A nanobody interface on a DUF2642 domain-containing protein

The surface that the nanobody (VHH) covers on its target, a DUF2642 domain-containing protein from Aneurinibacillus, is built mainly from strands, with adjoining loops and a little helix. It mixes hydrophobic and aromatic side chains with charged ones, most of them basic. Nothing here is measured in a laboratory: structures and outcomes alike are computed.

Target sequence: MMQYDKYIGKMIQLTYSDLDGELVCVVGHILYTLKNRAFVFETAEEGRQLIVYNRHVLDIKEVSTPPAFTAPEIAPDNFA

Starting nanobody: EVQLVESGGGLVQAGGSLRLSCVASGITIGDQDMAWYRQPPGNERDWVATIDPEGTLYADSVKGRFTVSRDNAKNTLYLQMNSLEPEDTATYYCWDLDSEIWGQGTLVTVSS

Residues are numbered sequentially along each chain, not by an antibody scheme. At the start, the binder's framework lies against the target's strands, with W47 packed on target Y32, V40, Q49, L50 and I51, while CDR3 reaches target L19, R37, I51, Y53 and R55. Every swap is made in the binder, on the best design so far.

Round 1. A59L+W95D appears to compromise predicted binding and is dropped. Binder A59, in CDR2, only grazes target Q49, whereas W95, in CDR3, packs on target L19 and Y53. The variant has no reliable pose from which to read new contacts. Replacing a large ring with a small acid plausibly costs hydrophobic packing, but the two swaps cannot be judged separately.

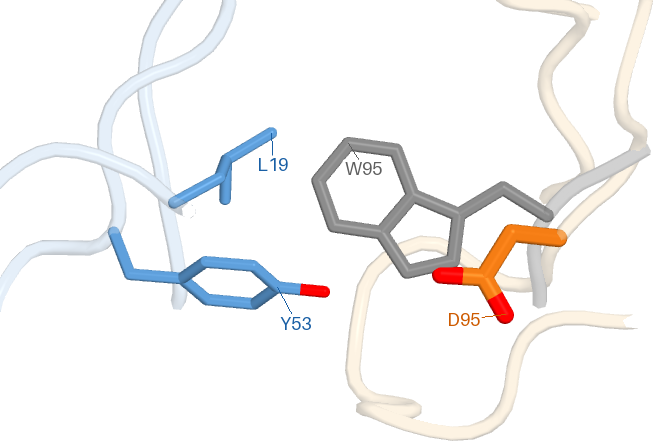
W95D near target L19 and Y53, with the variant laid onto the earlier pose; in close-ups the old side chain is gray, the new one orange and target residues blue. Here and below, any dashes link polar atoms that lie close in one sampled model; only those that persist from model to model count as bonds in the text.

Round 2. With W95Y+L97V, the modelled complex seems more loosely bound, and the starting design stays. These CDR3 residues originally cover target L19, Y53 and I51, and L97 also forms a backbone hydrogen bond to Y53. The variant cannot be placed with confidence. Both swaps shrink a side chain and may leave this patch underfilled, though either could be responsible.

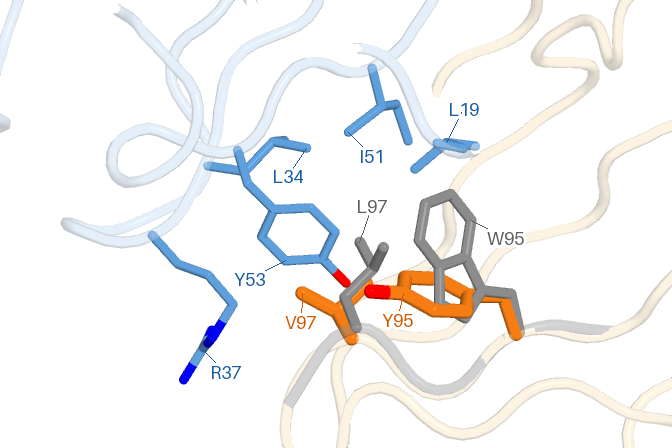
W95Y+L97V laid onto the earlier pose, with target L19, L34, R37, I51 and Y53.

Round 3. Should D96R be adopted, the target is expected to be held more weakly, so it is set aside. Binder D96, in CDR3, has only marginal contact with target Y53, and the arginine variant finds no convincing pose. So little contact does not explain the loss; the charge reversal may disturb the loop or suit this basic surface poorly.

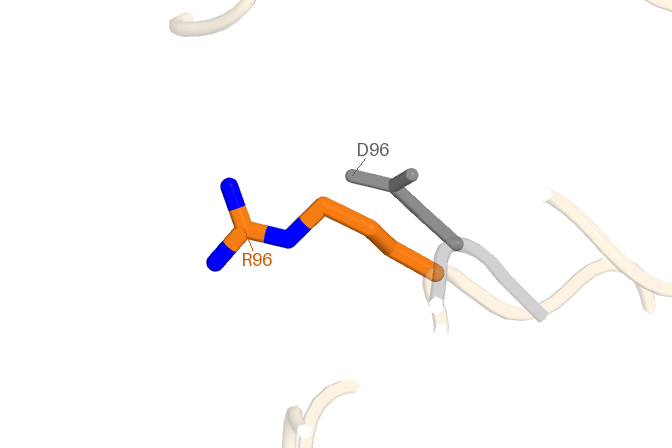
D96R, with no target residue close enough to be drawn.

Round 4. Against the target, the D98N variant is predicted to perform on par with the best design so far and is not kept. This CDR3 position trades a salt bridge with target R37 for simple packing on it, while binder W95 gains a hydrogen bond to target Y53. The charge at 98 seems dispensable in this setting.

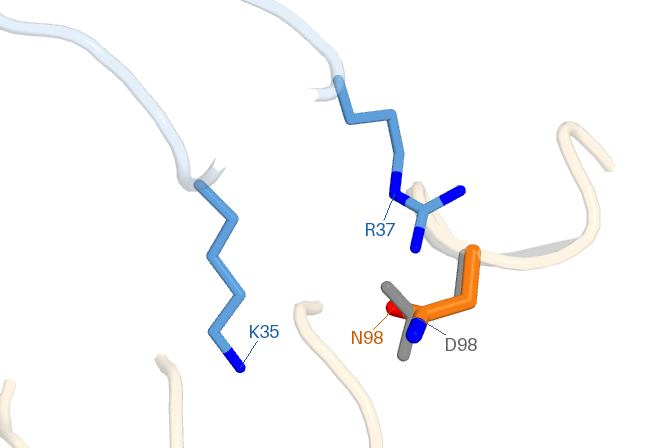
D98N with target K35 and R37.

Round 5. A59N appears to be neutral for predicted binding and is not carried forward. Like alanine, asparagine merely brushes target Q49. Elsewhere, binder D33 loses its contacts with target K35 and Y37 its hydrogen bond to the target I51 backbone, while binder D33, T50 and E54 gain packing on target R37, I51 and K35, respectively. These shifts may roughly cancel.

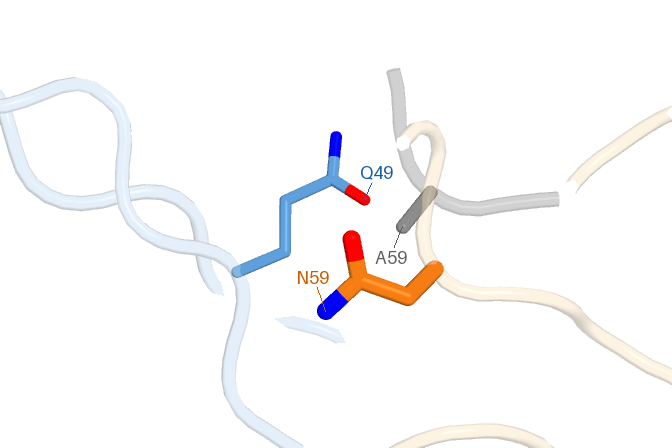
A59N with target Q49.

Round 6. With G55R, the modelled complex seems more tightly bound, and this becomes the best design so far. Binder G55, in CDR2, has no lasting contact with the target, but arginine hydrogen-bonds to the backbone of target T33. Its length and hydrogen-bond donors probably let it reach a strand that glycine leaves unused.

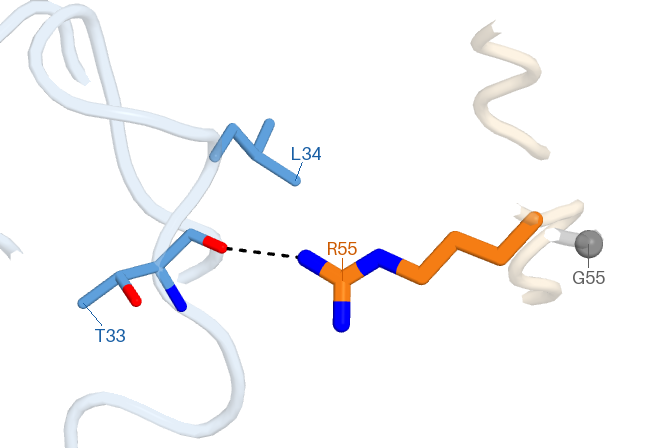
G55R with target T33 and L34.

Round 7. Should E100Y be adopted, the target is predicted to be held far more weakly, so the G55R design stands. Binder E100, in CDR3, packs on target Y53 and forms a salt bridge with target R55. With tyrosine, the placement of the binder becomes uncertain. A bulky neutral ring cannot supply that charge pairing, which is a likely cause.

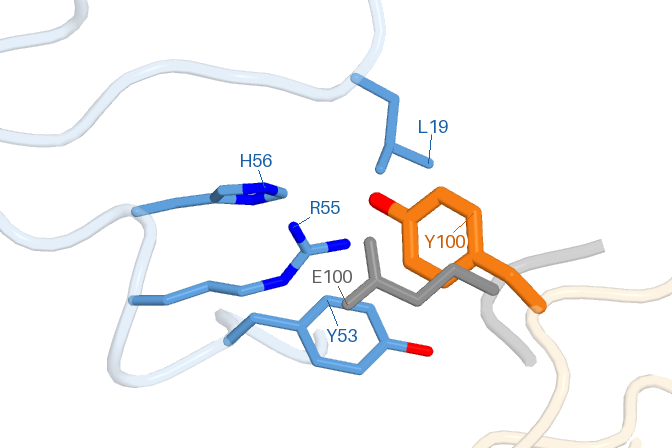
E100Y with target L19, Y53, R55 and H56.

Round 8. Against the target, the Q32H+E100D variant is predicted to outperform the best design so far, and both swaps are kept. Binder position 32, in CDR1, makes no consistent contact before or after. D100 retains the packing on target Y53 and the salt bridge with target R55, and adds a hydrogen bond to Y53. Binder R45 and D60 also gain packing on target L19 and Q49, respectively. The shorter acid may fit better, but this round cannot apportion the credit.

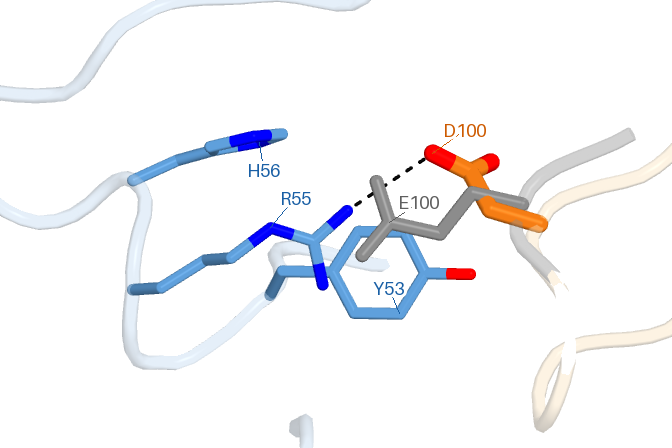
E100D with target Y53, R55 and H56.

Round 9. D98N+D100E appears to weaken predicted binding, and the pair is discarded. Binder D98 packs on target R37 and forms a salt bridge with it, whereas N98 scarcely reaches it. E100 keeps the salt bridge with target R55 but loses the hydrogen bond to target Y53, and the packing gained by binder R45 and D60 disappears. This fits a preference for aspartate at 100, although position 98 changes too.

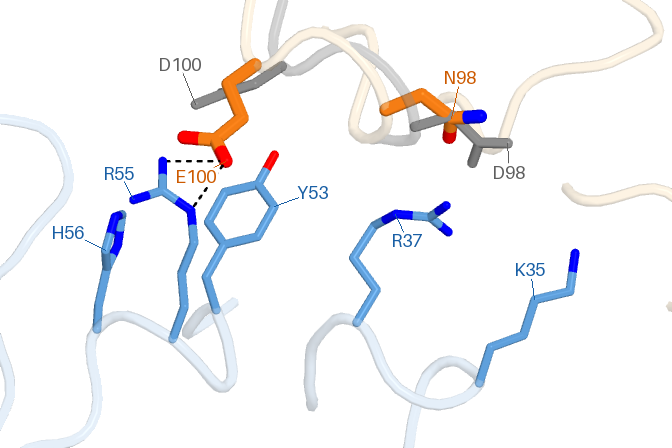
D98N+D100E with target K35, R37, Y53, R55 and H56.

Round 10. With R55L, the computed complex seems more loosely bound, so the binder keeps its arginine. Leucine has no side-chain donor for the target T33 backbone and makes no stable contact. Binder D31 gains a backbone hydrogen bond to target K35, but W47 loses its backbone pairing with target Q49 and its packing on L50. The benefit at binder position 55 thus seems to require polar reach as well as size.

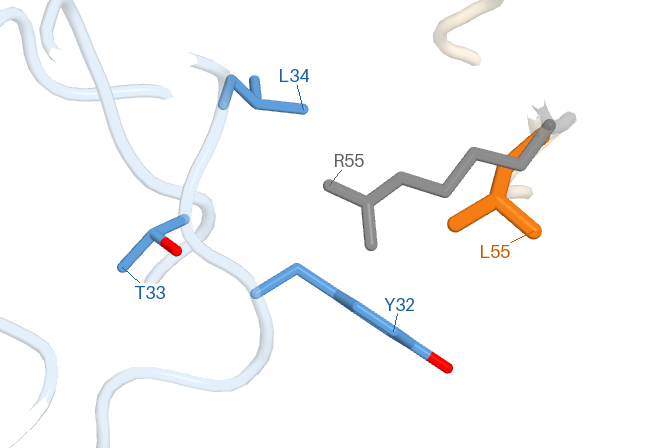
Binder swap R55L with target Y32, T33 and L34.

Round 11. Should D98K be adopted, the target is expected to be held more weakly, and D98 stays. Lysine still packs on target R37, but a salt bridge gives way to neighbouring positive charges, which probably repel. Binder W95 gains a hydrogen bond to target Y53, while Y37 and D60 lose their packing on target L19 and Q49, respectively.

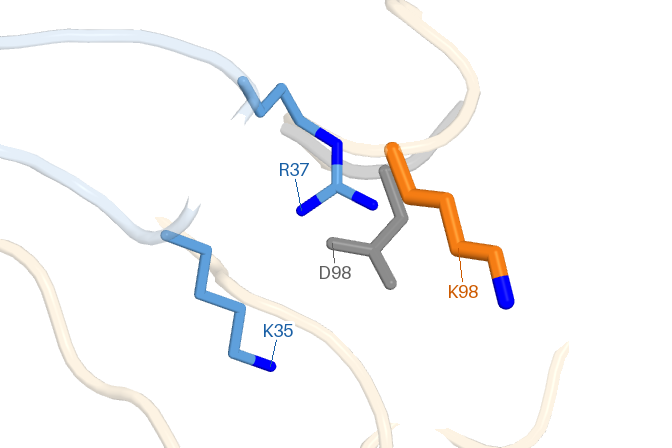
D98K with target K35 and R37.

Round 12. Against the target, the T50F+D100V variant is predicted to perform far worse than the best design so far and is dropped. Binder position 50, in CDR2, packs on target L34 with either side chain. V100 still packs on target Y53 but forfeits the hydrogen bond to it and the salt bridge with target R55. Binder Y37 and R45 lose their packing on target L19, as does D98 on target R37. The missing acid is a plausible cause, but the larger F50 may contribute.

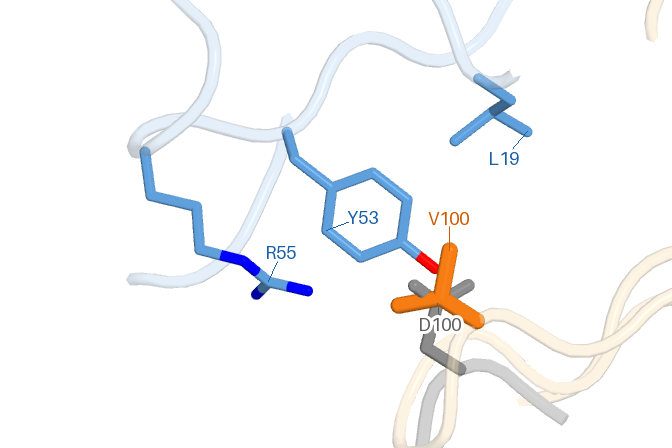
D100V with target L19, Y53 and R55.

Round 13. D98N appears to boost predicted binding and is carried forward. The binder's salt bridge and packing with target R37 give way to a hydrogen bond, though the contacts alone do not show why this is preferable. The same swap is neutral in round 4, before G55R and Q32H+E100D, so its value depends on context. The round 9 variant differs from this one only in having E100, which isolates an advantage for D100 alongside N98.

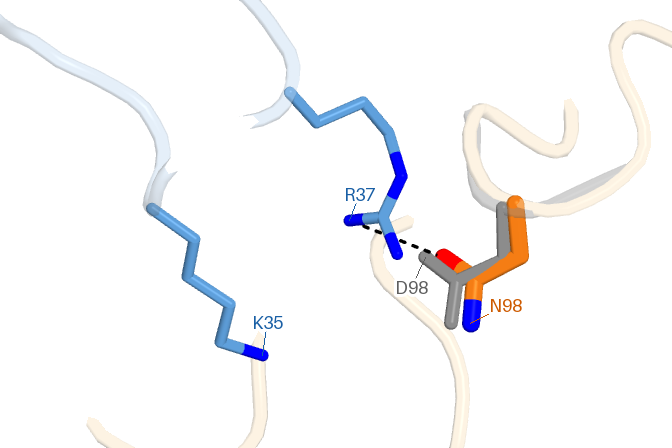
D98N with target K35 and R37.

Round 14. With D33N, the modelled complex seems much more loosely bound, and the swap is rejected. Binder D33, in CDR1, packs on target K35 and forms salt bridges with K35 and R37; asparagine only skims target L34 and R37. Binder R45 also loses packing on target L19, and W47 on target Y32 and L50. Since the side chains are similar in size, the charge probably anchors this part of the interface.

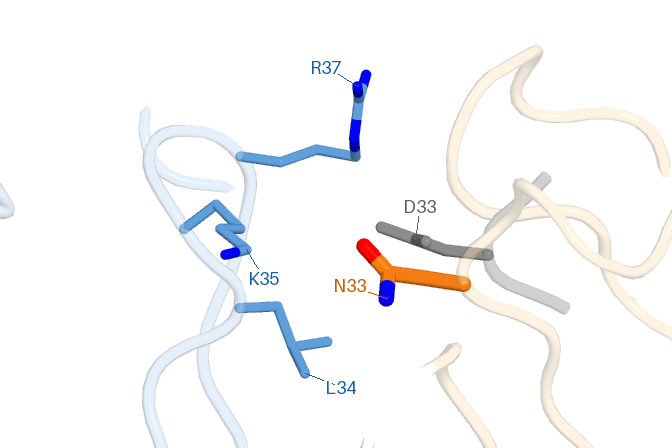
D33N with target L34, K35 and R37.

Round 15. Should D100Q be adopted, the target is predicted to be held far more weakly, so aspartate remains. Binder D100 engages both target Y53 and target R55, while the glutamine variant yields no dependable pose. Glutamine can form hydrogen bonds but no salt bridge. Every uncharged replacement at 100 comes with a large loss, suggesting that the acid itself matters.

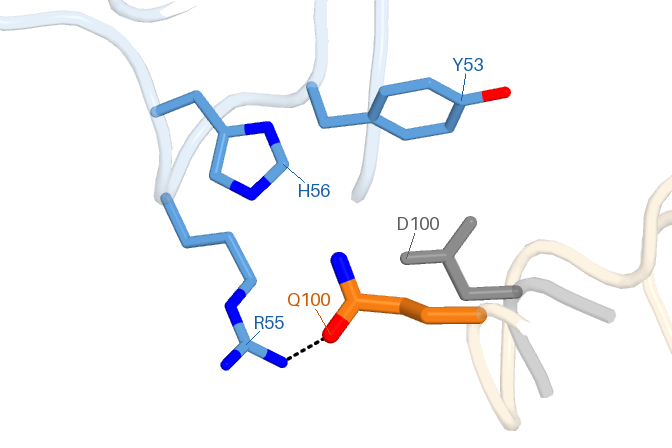
D100Q with target Y53, R55 and H56.

Round 16. Against the target, the L97M variant is predicted to fall far below the best design so far and is not kept. Methionine preserves both the packing on target I51 and the backbone hydrogen bond to target Y53, so the contacts do not account for the drop. Leucine's branched, less flexible side chain may simply fit better.

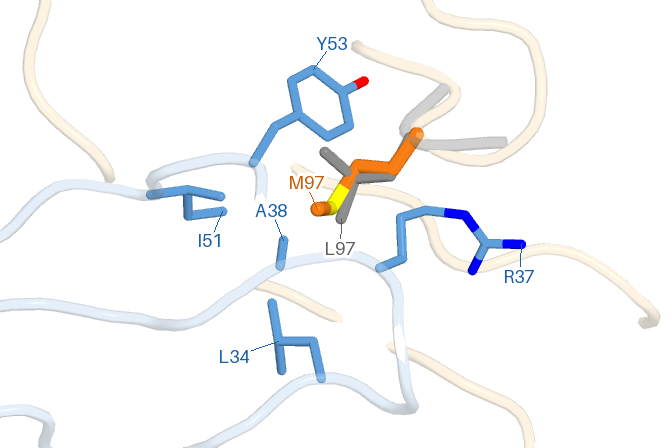
L97M with target L34, R37, A38, I51 and Y53.

Round 17. E54D appears to leave predicted binding about the same, and E54 is retained. Neither acid at this CDR2 position of the binder maintains contact with the target, which probably explains why shortening it matters little.

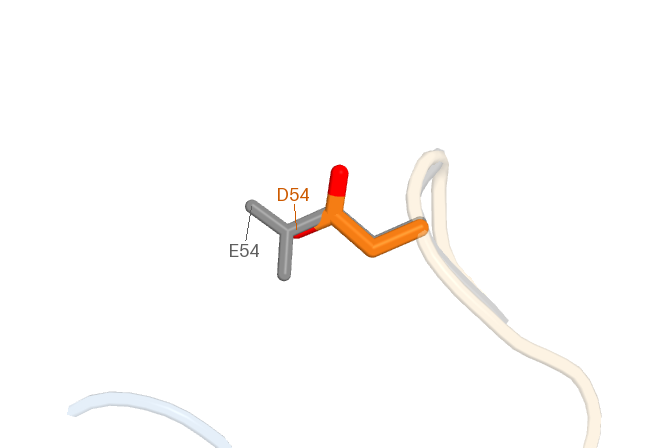
E54D, with no target residue close enough to be drawn.

Round 18. With A59S, the modelled complex seems just as tightly bound, and alanine stays. The binder's serine, like alanine and asparagine, only grazes target Q49, so the added hydroxyl apparently finds little to do.

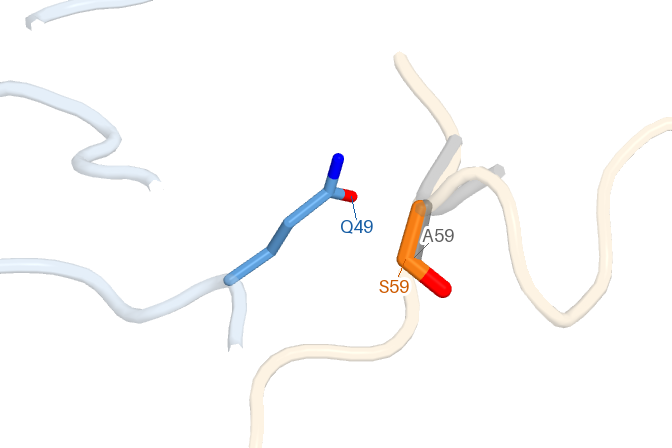
A59S with target Q49.

The best design overall is that of round 13, carrying Q32H+G55R+D98N+E100D. It is predicted to bind far better than the start, and its interface is modelled with confidence.

Final nanobody: EVQLVESGGGLVQAGGSLRLSCVASGITIGDHDMAWYRQPPGNERDWVATIDPERTLYADSVKGRFTVSRDNAKNTLYLQMNSLEPEDTATYYCWDLNSDIWGQGTLVTVSS

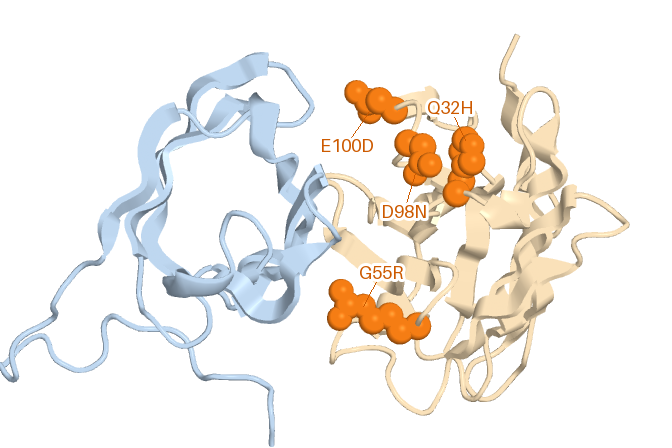
The whole final complex, with the target pale blue, the binder pale orange and side chains that differ from the start as orange spheres.

The predictions favor a binder that covers the target's hydrophobic patch and places acids beside its basic residues. Binder Y37, W47, W95, L97 and W102 provide the cover, centred on target L19, I51 and Y53 and extending to Y32, V40 and L50. In the framework, binder E44 and D46 pair with target R48, and R45 with target D20. Of these binder residues only W95 and L97 are varied, and both are best left alone, although W95 is never changed by itself.

Around this core, the predictions favor D33 facing target K35 and R37, an acid at 100 (preferably aspartate) facing target Y53 and R55, and arginine at binder position 55 to reach the target T33 backbone. With these in place, neutral asparagine is preferred at 98, next to target R37. Binder positions 54 and 59 tolerate modest changes, and the contribution of H32 remains unresolved. The changes to avoid are removing the charge at 33 or 100, introducing a positive charge at 96 or 98, placing leucine at 55, and replacing L97 even with a residue as similar as methionine.